Editing a minibinder against a Streptomyces nucleic acid-binding protein

The target is a nucleic acid-binding protein from an unclassified Streptomyces, or possibly one domain of it: MATTYDFPSDLLAGQEELHQVRAELSALLKRLPWSVEPLDGFSDENGWRKIERPASPGWSEDEQAEVEKLRRRERELAVFVSTHRYWAEITGPDRVRARSDLKRTREPADGDGDGPERDA

The starting design is a minibinder of 87 residues: GYMLIMEVYKEMGDIEANVLYAEKDINIDILLFFEKKGNGYLMEAIIGFKGEKYKSPEKYLDAKEIESEEQIKKIALEYIKIIKSLQ

This is the structural model for those sequences.
């Protein structure tokens, strides 16, 4: 029988938004070039093995602003969740379990689909 | 003894380490931010202890100072020493 925790609604909402912001940021970064600034490609064919990196066109101002907005929100939520007053009510090993249960309650998959099953 | 669990989140060269520290009657939560700057990082810690929140001064680190999770863990342990000494 697993221990269940009554997370405050603001903590649950914060964790849920943190999951969504991280997923949105990950998806956006996968669509963007590997570097923010335009950079020439690189290829070293004179060695014992080929090493190469493609050119990057960089990011537009709008793309940079969207990433920064998501990064700022992610940071705000990470602080809110990690330092929530609820954690002061739990001690010892239960804190580790409670943090794990919170993360698994509404975690969106990183591009794989299903989140964990919820206990209601 | 003590228990320390660390989870690391990385994006665009920035690093975020979420650390849960526990021993007998002491529980400390630390969120370390390492923002890529030049050839290193600007580090800031947000620490939760006994319902209070503490914010460290920013500190510049060479990239070699946090090449591994073990190095990040050592930084967290230094903050834990500091917080415990304030009690």
């Amino acid at each position: 029988m697993a221990t269940t925790y009554d997370f405050p609604s603001d903590l649950l909402a914060g964790q849920e938004e943190l999951h969504q912001v991280r997923a949105e940021l990950s998806a956006l970064l996968k669509r963007l070039p590997w570097s923010v600034e335009p950079l020439d490609g690189f290829s070293d064919e004179n060695g014992w093995r080929k090493i190469e990196r493609p050119a990057s066109p960089g990011w537009s101002e709008d793309e940079q602003a969207e990433v920064e907005k998501l990064r700022r929100r992610e940071r705000e939520l990470a602080v809110f969740v990690s330092t929530h007053r609820y954690w002061a009510e739990i001690t010892g090993p239960d804190r580790v379990r409670a943090r794990s249960d919170l993360k698994r309650t509404r975690e969106p998959a990183d591009g794989d689909g299903d989140g964990p099953e919820r206990d209601a | 003894g003590y228990m320390l669990i660390m989870e690391v989140y990385k994006e665009m060269g920035d690093i975020e380490a979420n650390v849960l520290y526990a021993e007998k009657d002491i529980n400390i939560d630390i969120l370390l931010f390492f923002e890529k700057k030049g050839n290193g990082y600007l580090m800031e810690a947000i620490i939760g202890f006994k319902g209070e929140k503490y914010k460290s001064p920013e500190k510049y680190l060479d990239a070699k100072e946090i090449e591994s999770e073990e190095q990040i863990k050592k930084i967290a342990l230094e903050y834990i020493k500091i917080i415990k000494s304030l009690q």

The site is mostly helical. It mixes positively charged target residues (Arg22, Arg71, Arg75, Arg95, Arg99, Lys103) with hydrophobic ones (Leu25, Leu29, Ala78, Val79, Val96), and the binder lays its strands across them. Every structure and effect on binding described here is a model's plausible estimate, and none has been measured.

Each candidate is made from the baseline, the best design so far, and compared with it. Edits carry forward only when their candidate becomes the baseline. Residues belong to the binder unless marked as the target's.

1. Asn27, on the third strand, rests against target Thr91 and Arg95. What does changing Asn27 to Glu do? Prediction: The edit is expected to hurt, and the model cannot place the binder reliably. An acid near an arginine looks attractive, but this spot may suit a shorter, neutral amide.

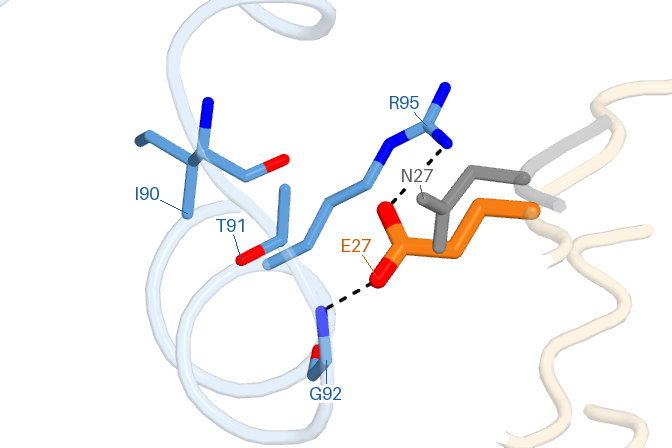
Asn27 to Glu, with the old side chain in gray, the new one in orange, and target Ile90, Thr91, Gly92 and Arg95 in blue. Each close-up shows one of several predicted models, with close polar atoms joined by dashes; the text follows the consensus of the predictions, so the two can differ.

2. On the first strand, Glu7 forms a salt bridge with target Lys103, while Val8 has no steady partner on the target. What follows from Glu7 to Arg with Val8 to Leu? Prediction: The candidate is far less likely to bind, by the model, and has no dependable placement. Repulsion between Arg7 and the target's lysine is a plausible cause, though the two edits are not separated.

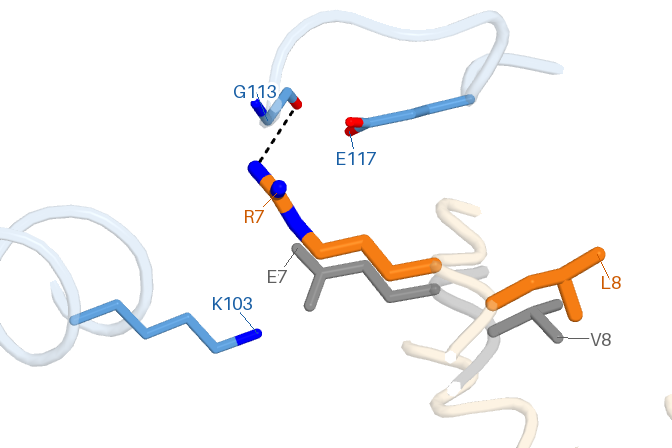
Glu7 to Arg and Val8 to Leu, with target Lys103, Gly113 and Glu117.

3. Tyr9, also on the first strand, lies against target Arg22 and Glu74. How does Tyr9 to Trp fare? Prediction: The predicted effect is positive, and this becomes the baseline. Trp9 keeps both partners and reaches target Leu25, while Glu11 gains a hydrogen bond to target Ser26. The larger ring probably covers more hydrophobic surface in this setting.

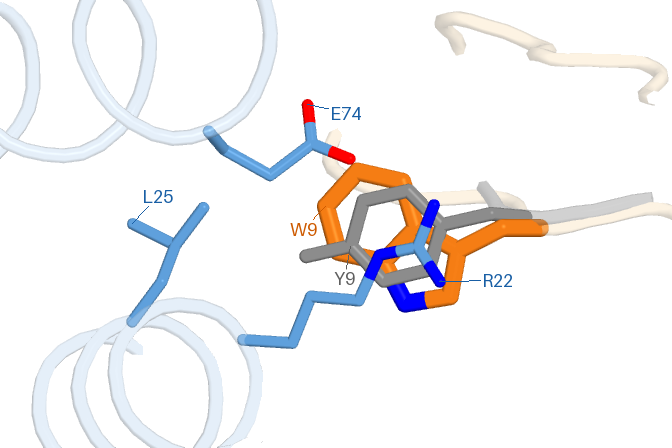
Tyr9 to Trp, with target Arg22, Leu25 and Glu74.

4. Lys53, on the fifth strand, leans on target Thr83. What about Lys53 to Leu? Prediction: It comes out far behind in the prediction, with no trustworthy arrangement of the complex. A branched hydrophobe may be a poor substitute for lysine's flexible chain and charged tip here.

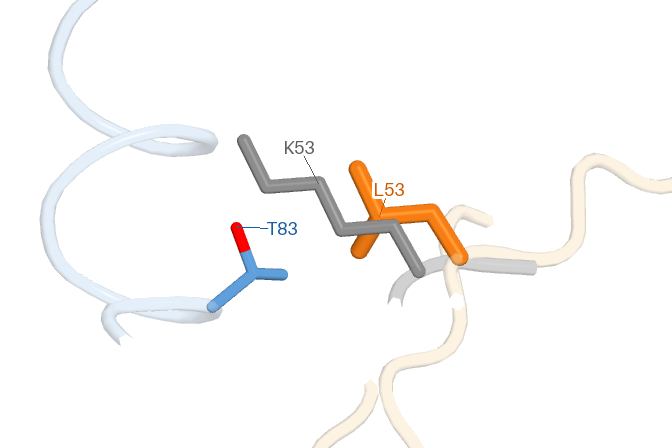
Lys53 to Leu, with target Thr83.

5. Trp9 touches target Arg22, Leu25 and Glu74, and Asn27 touches target Thr91 and Arg95. What happens with Trp9 to Tyr plus Asn27 to Pro? Prediction: The pair is expected to hurt badly, and the binder's position becomes uncertain. Proline lacks a backbone NH and may disturb the strand, but the smaller ring could also contribute.

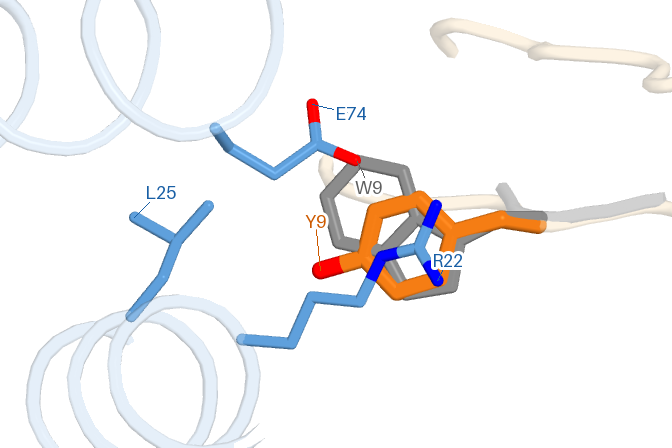
Trp9 to Tyr, with target Arg22, Leu25 and Glu74.

6. Met12, in a loop, contacts target Leu29 and Trp59. What comes of trimming Met12 to Ala? Prediction: The predicted effect is about neutral, so the baseline stays. Ala12 keeps target Leu29 and loses target Trp59, while Glu11 settles against target Ser26, perhaps offsetting the loss.

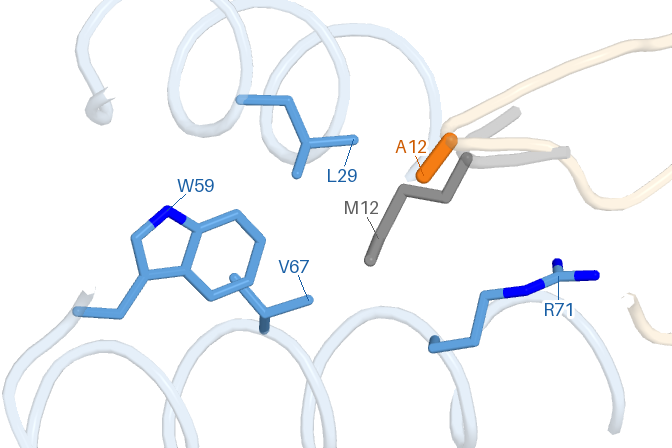
Met12 to Ala, with target Leu29, Trp59, Val67 and Arg71.

7. Glu16, on the second strand, forms a salt bridge with target Arg22 but sits near the like-charged target Glu74. Does Glu16 to His help or hurt? Prediction: It is expected to hurt, and no reliable complex emerges. The salt bridge may be worth more than relief from the neighboring acid.

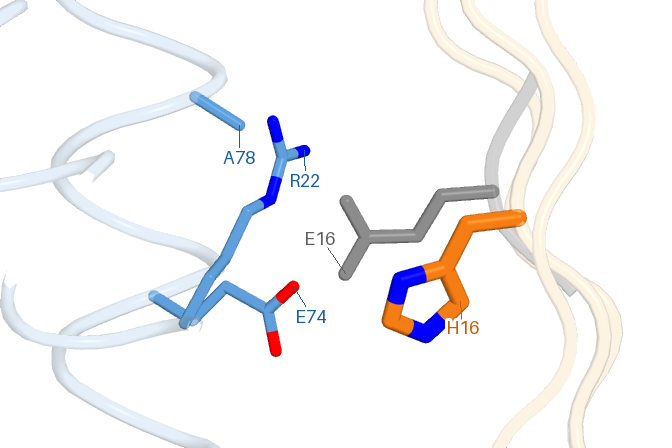
Glu16 to His, with target Arg22, Glu74 and Ala78.

8. Glu7 pairs with target Lys103, second-strand Leu20 lies against target Arg99, and third-strand Asp29 pairs with target Arg95. What do Glu7 to Gln, Leu20 to Tyr and Asp29 to Ser do together? Prediction: The predicted effect is strongly negative, and the model finds no convincing fit. Removing two acids that face positive charges is a likely cause, although the bulkier tyrosine may share the blame.

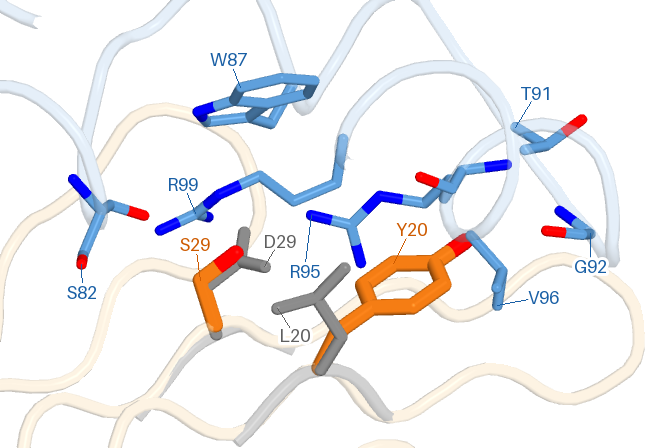
Asp29 to Ser and Leu20 to Tyr, laid onto the earlier design's pose, with target residues including Ser82, Arg95, Val96 and Arg99.

9. First-strand Glu11 touches target Leu25 and Leu29 and hydrogen-bonds to target Ser26, while second-strand Asp14 forms a salt bridge with target Arg71. How do Glu11 to Tyr and Asp14 to Asn fare? Prediction: This candidate is more likely to bind, by the model, and becomes the baseline. Tyr11 lies against both target leucines and target Arg71, Asn14 only grazes that arginine, and Asn27 gains contact with target Gly92. A ring plausibly suits the leucine patch better than an acid, though neither edit is tested alone.

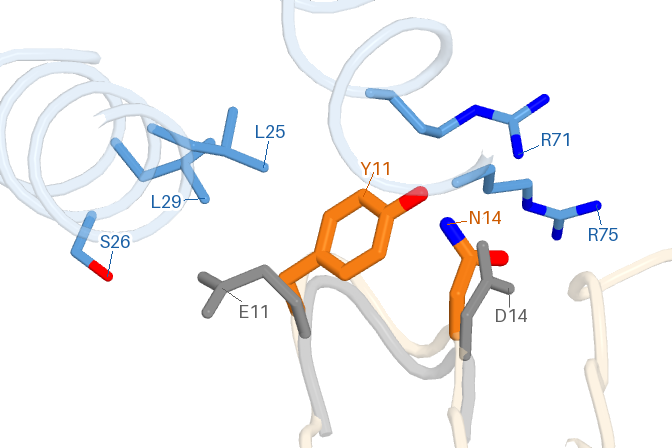
Glu11 to Tyr and Asp14 to Asn, with target Leu25, Ser26, Leu29, Arg71 and Arg75.

10. Trp9 still meets target Arg22, Leu25 and Glu74. Loop residue Lys24 brushes target Thr91, Gly92 and Pro93, and Leu77, in the binder's helix, makes no lasting target contact. What of Trp9 to Tyr, Lys24 to Asp and Leu77 to Phe? Prediction: The trio comes out behind in the prediction. Tyr9 loses target Leu25, Asp24 only skims target Gly92, Phe77 stays off the interface, and Asn27 no longer rests on target Gly92. The lost packing may matter, but no single edit can be blamed.

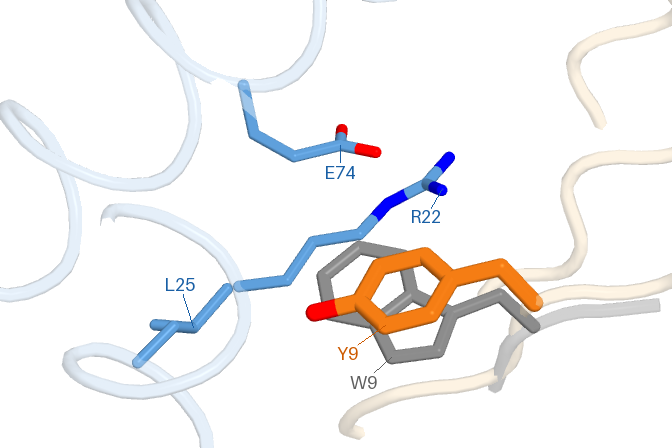
Trp9 to Tyr, beside target Arg22, Leu25 and Glu74.

11. Phe49, on the fourth strand, has no consistent contact with the target. What does Phe49 to Tyr do? Prediction: The predicted effect is negative. Tyr49 also stays off the target, yet Asn27 loses its packing and hydrogen bond with the backbone of target Gly92. Direct contacts do not explain this, so the effect is presumably indirect.

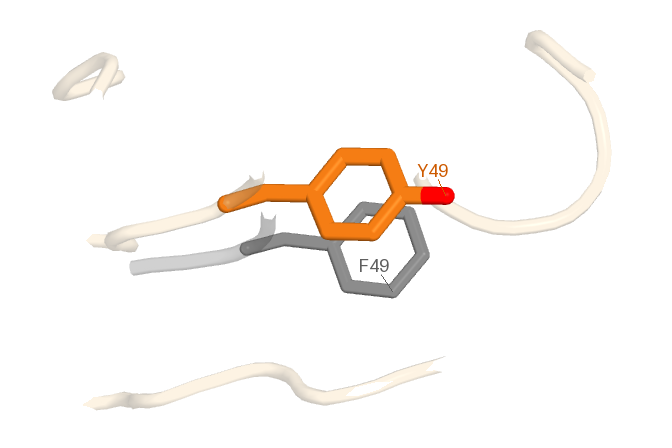
Phe49 to Tyr, with no target residue near enough to draw.

12. With Trp9 against target Arg22, Leu25 and Glu74, what does Trp9 to Tyr do alone? Prediction: The candidate is less likely to bind, by the model. Tyr9 retains only target Arg22, and Asn27 gains a hydrogen bond to target Arg95 but slips off target Thr91 and Gly92. In this baseline, tryptophan's wider reach seems useful.

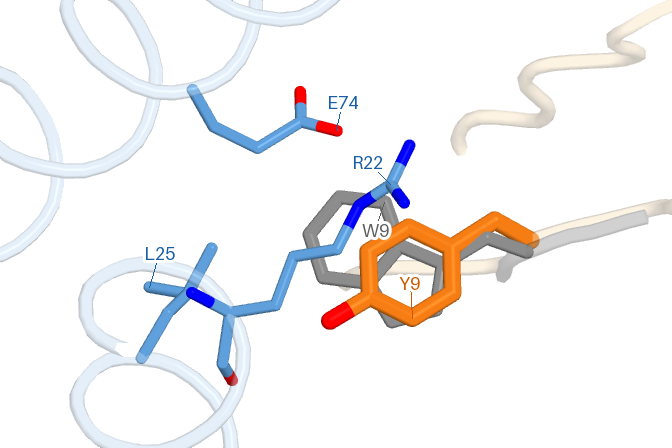
Trp9 to Tyr, shown among target Arg22, Leu25 and Glu74.

13. Met12 still touches target Leu29 and Trp59. How does Met12 to Ala fare now that Tyr11 and Asn14 are nearby? Prediction: It is expected to hurt. Ala12 again keeps only target Leu29, and Asn27 loses its packing on target Thr91 and Gly92. That distant loosening may explain the difference from candidate 6.

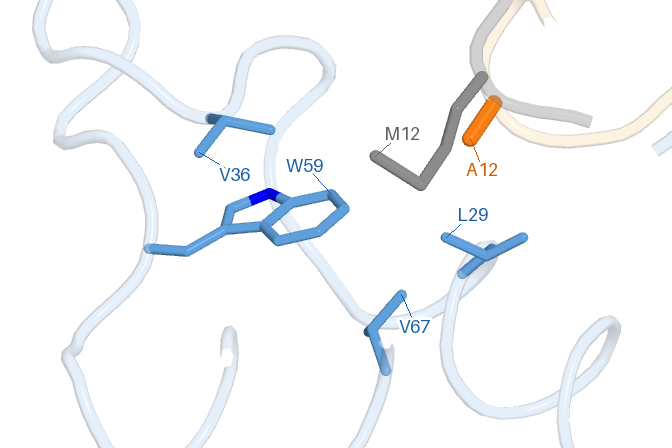
Met12 to Ala, with target Leu29, Val36, Trp59 and Val67.

14. Trp9 contacts target Arg22, Leu25 and Glu74, Lys24 grazes target Thr91, Gly92 and Pro93, and its loop neighbor Asp25 has no steady target contact. What results from Trp9 to Tyr, Lys24 to Asp and Asp25 to Lys? Prediction: The candidate comes out ahead in the prediction and becomes the baseline. Tyr9 rests on target Arg22 and hydrogen-bonds to it, while the loop's contacts are unchanged. Glu7 takes over a salt bridge to target Arg99 from Asp29, which now touches target Ser82. Asn27 trades packing on target Gly92 for a hydrogen bond to the backbone of target Ile90. Since Tyr9 alone falls behind, the swapped loop charges probably help, perhaps by shifting how the binder sits.

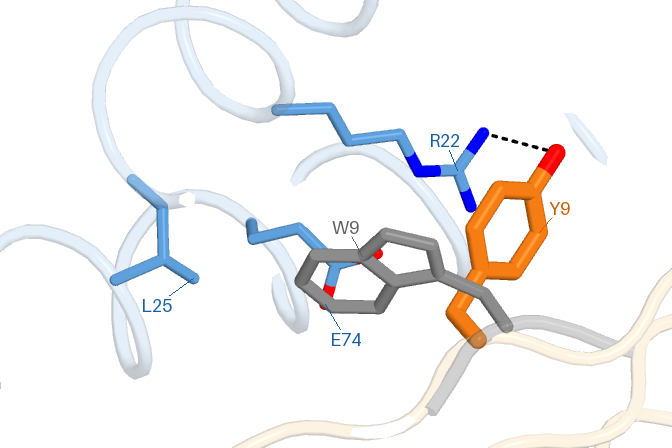
Trp9 to Tyr, near target Arg22, Leu25 and Glu74.

15. Leu31, on the third strand, nestles against target Ala78, Val79 and Ser82. What is the effect of Leu31 to Gly? Prediction: Binding is far less likely, by the model, which cannot settle on a placement. Glycine probably leaves a gap over this hydrophobic patch and may also loosen the strand.

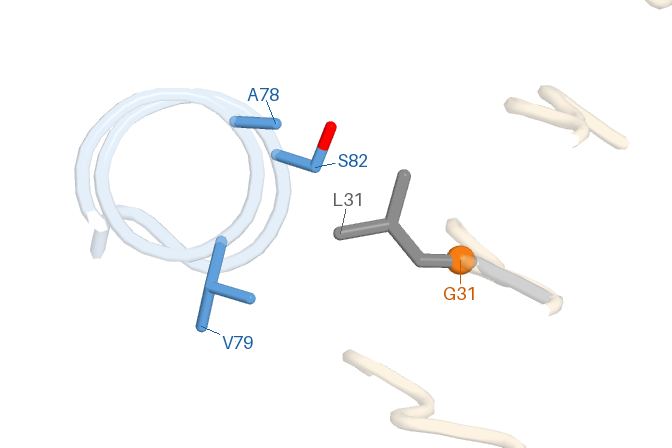
Leu31 to Gly, laid onto the earlier design's pose, with target Ala78, Val79 and Ser82.

16. Asn27 now hydrogen-bonds to the backbone of target Ile90 and leans on target Arg95. What does Asn27 to Pro do by itself? Prediction: The predicted effect is strongly negative. Pro27 still touches target Arg95 but lacks the hydrogen bond. Asn18 gains one to target Ser82, yet Glu7 loses its bridge to target Arg99, Tyr9 its hydrogen bond to target Arg22, and Asp29 its contact with target Ser82. Proline seems to unsettle the interface well beyond its own position.

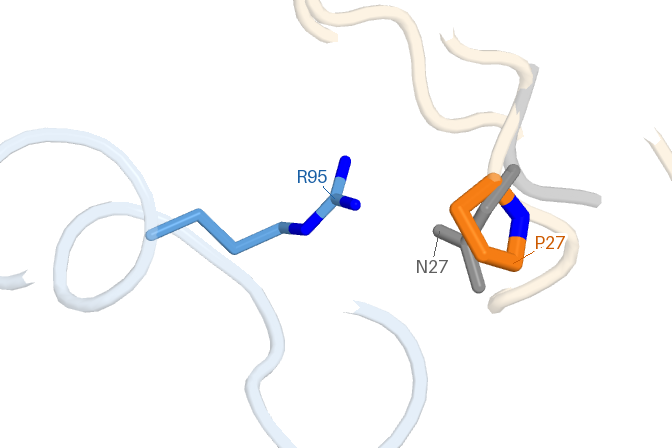
Asn27 to Pro, with the old binder laid onto the new pose beside target Arg95.

17. In this baseline, Met12 rests only on target Trp59. What does Met12 to Ala do here? Prediction: It is expected to help, and the edit is kept. Ala12 merely brushes target Leu29 and Trp59, while Tyr11 gains contact with target Glu74 and Asn14 with target Arg71. Asn27 loses its hydrogen bond to target Ile90. The smaller residue may let its neighbors settle closer, a benefit that appears to depend on the surrounding sequence.

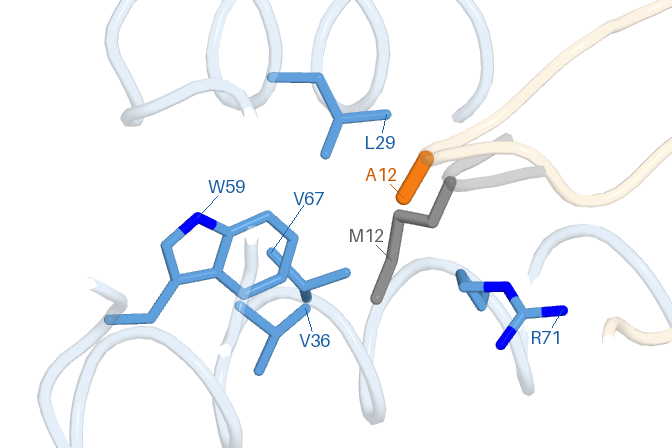
Met12 to Ala, with target Leu29, Val36, Trp59, Val67 and Arg71.

Candidate 17 is the best design overall, far ahead of the start in the prediction and with a confidently modelled interface. It carries Glu11 to Tyr, Met12 to Ala, Asp14 to Asn, Lys24 to Asp and Asp25 to Lys, with position 9 back at tyrosine.

Its sequence is: GYMLIMEVYKYAGNIEANVLYAEDKINIDILLFFEKKGNGYLMEAIIGFKGEKYKSPEKYLDAKEIESEEQIKKIALEYIKIIKSLQ

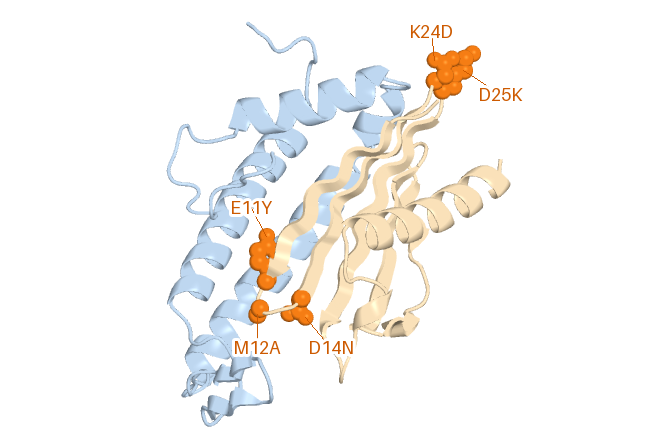
The whole final complex, with the target in pale blue, the binder in pale orange, and side chains that differ from the start as orange spheres.

Against this target, the predictions favor acids facing the positive charges: Glu7 for target Arg99 and Lys103, Glu16 for target Arg22, and Asp29 for target Arg95. Glu35 and Glu44, never edited, pair with target Arg71 and Arg75 respectively. The hydrophobic patches suit nonpolar or aromatic side chains, with Leu31, Phe33 and Ile46 around target Val79, Met3, Ile5 and Leu20 on target Val96, and Tyr11 over target Leu25 and Leu29.

The predictions also favor a small amide at position 27 beside the target's Ile90 to Gly92 loop, lysine over leucine at 53, and keeping Phe49. Both rings tried at position 9 meet target Arg22, but the choice between them, like the size of residue 12, depends on the rest of the binder. The changes to avoid, by the model, are proline or glutamate at 27, glycine at 31, histidine at 16, and combinations that strip the acids from 7 and 29 or reverse the charge at 7.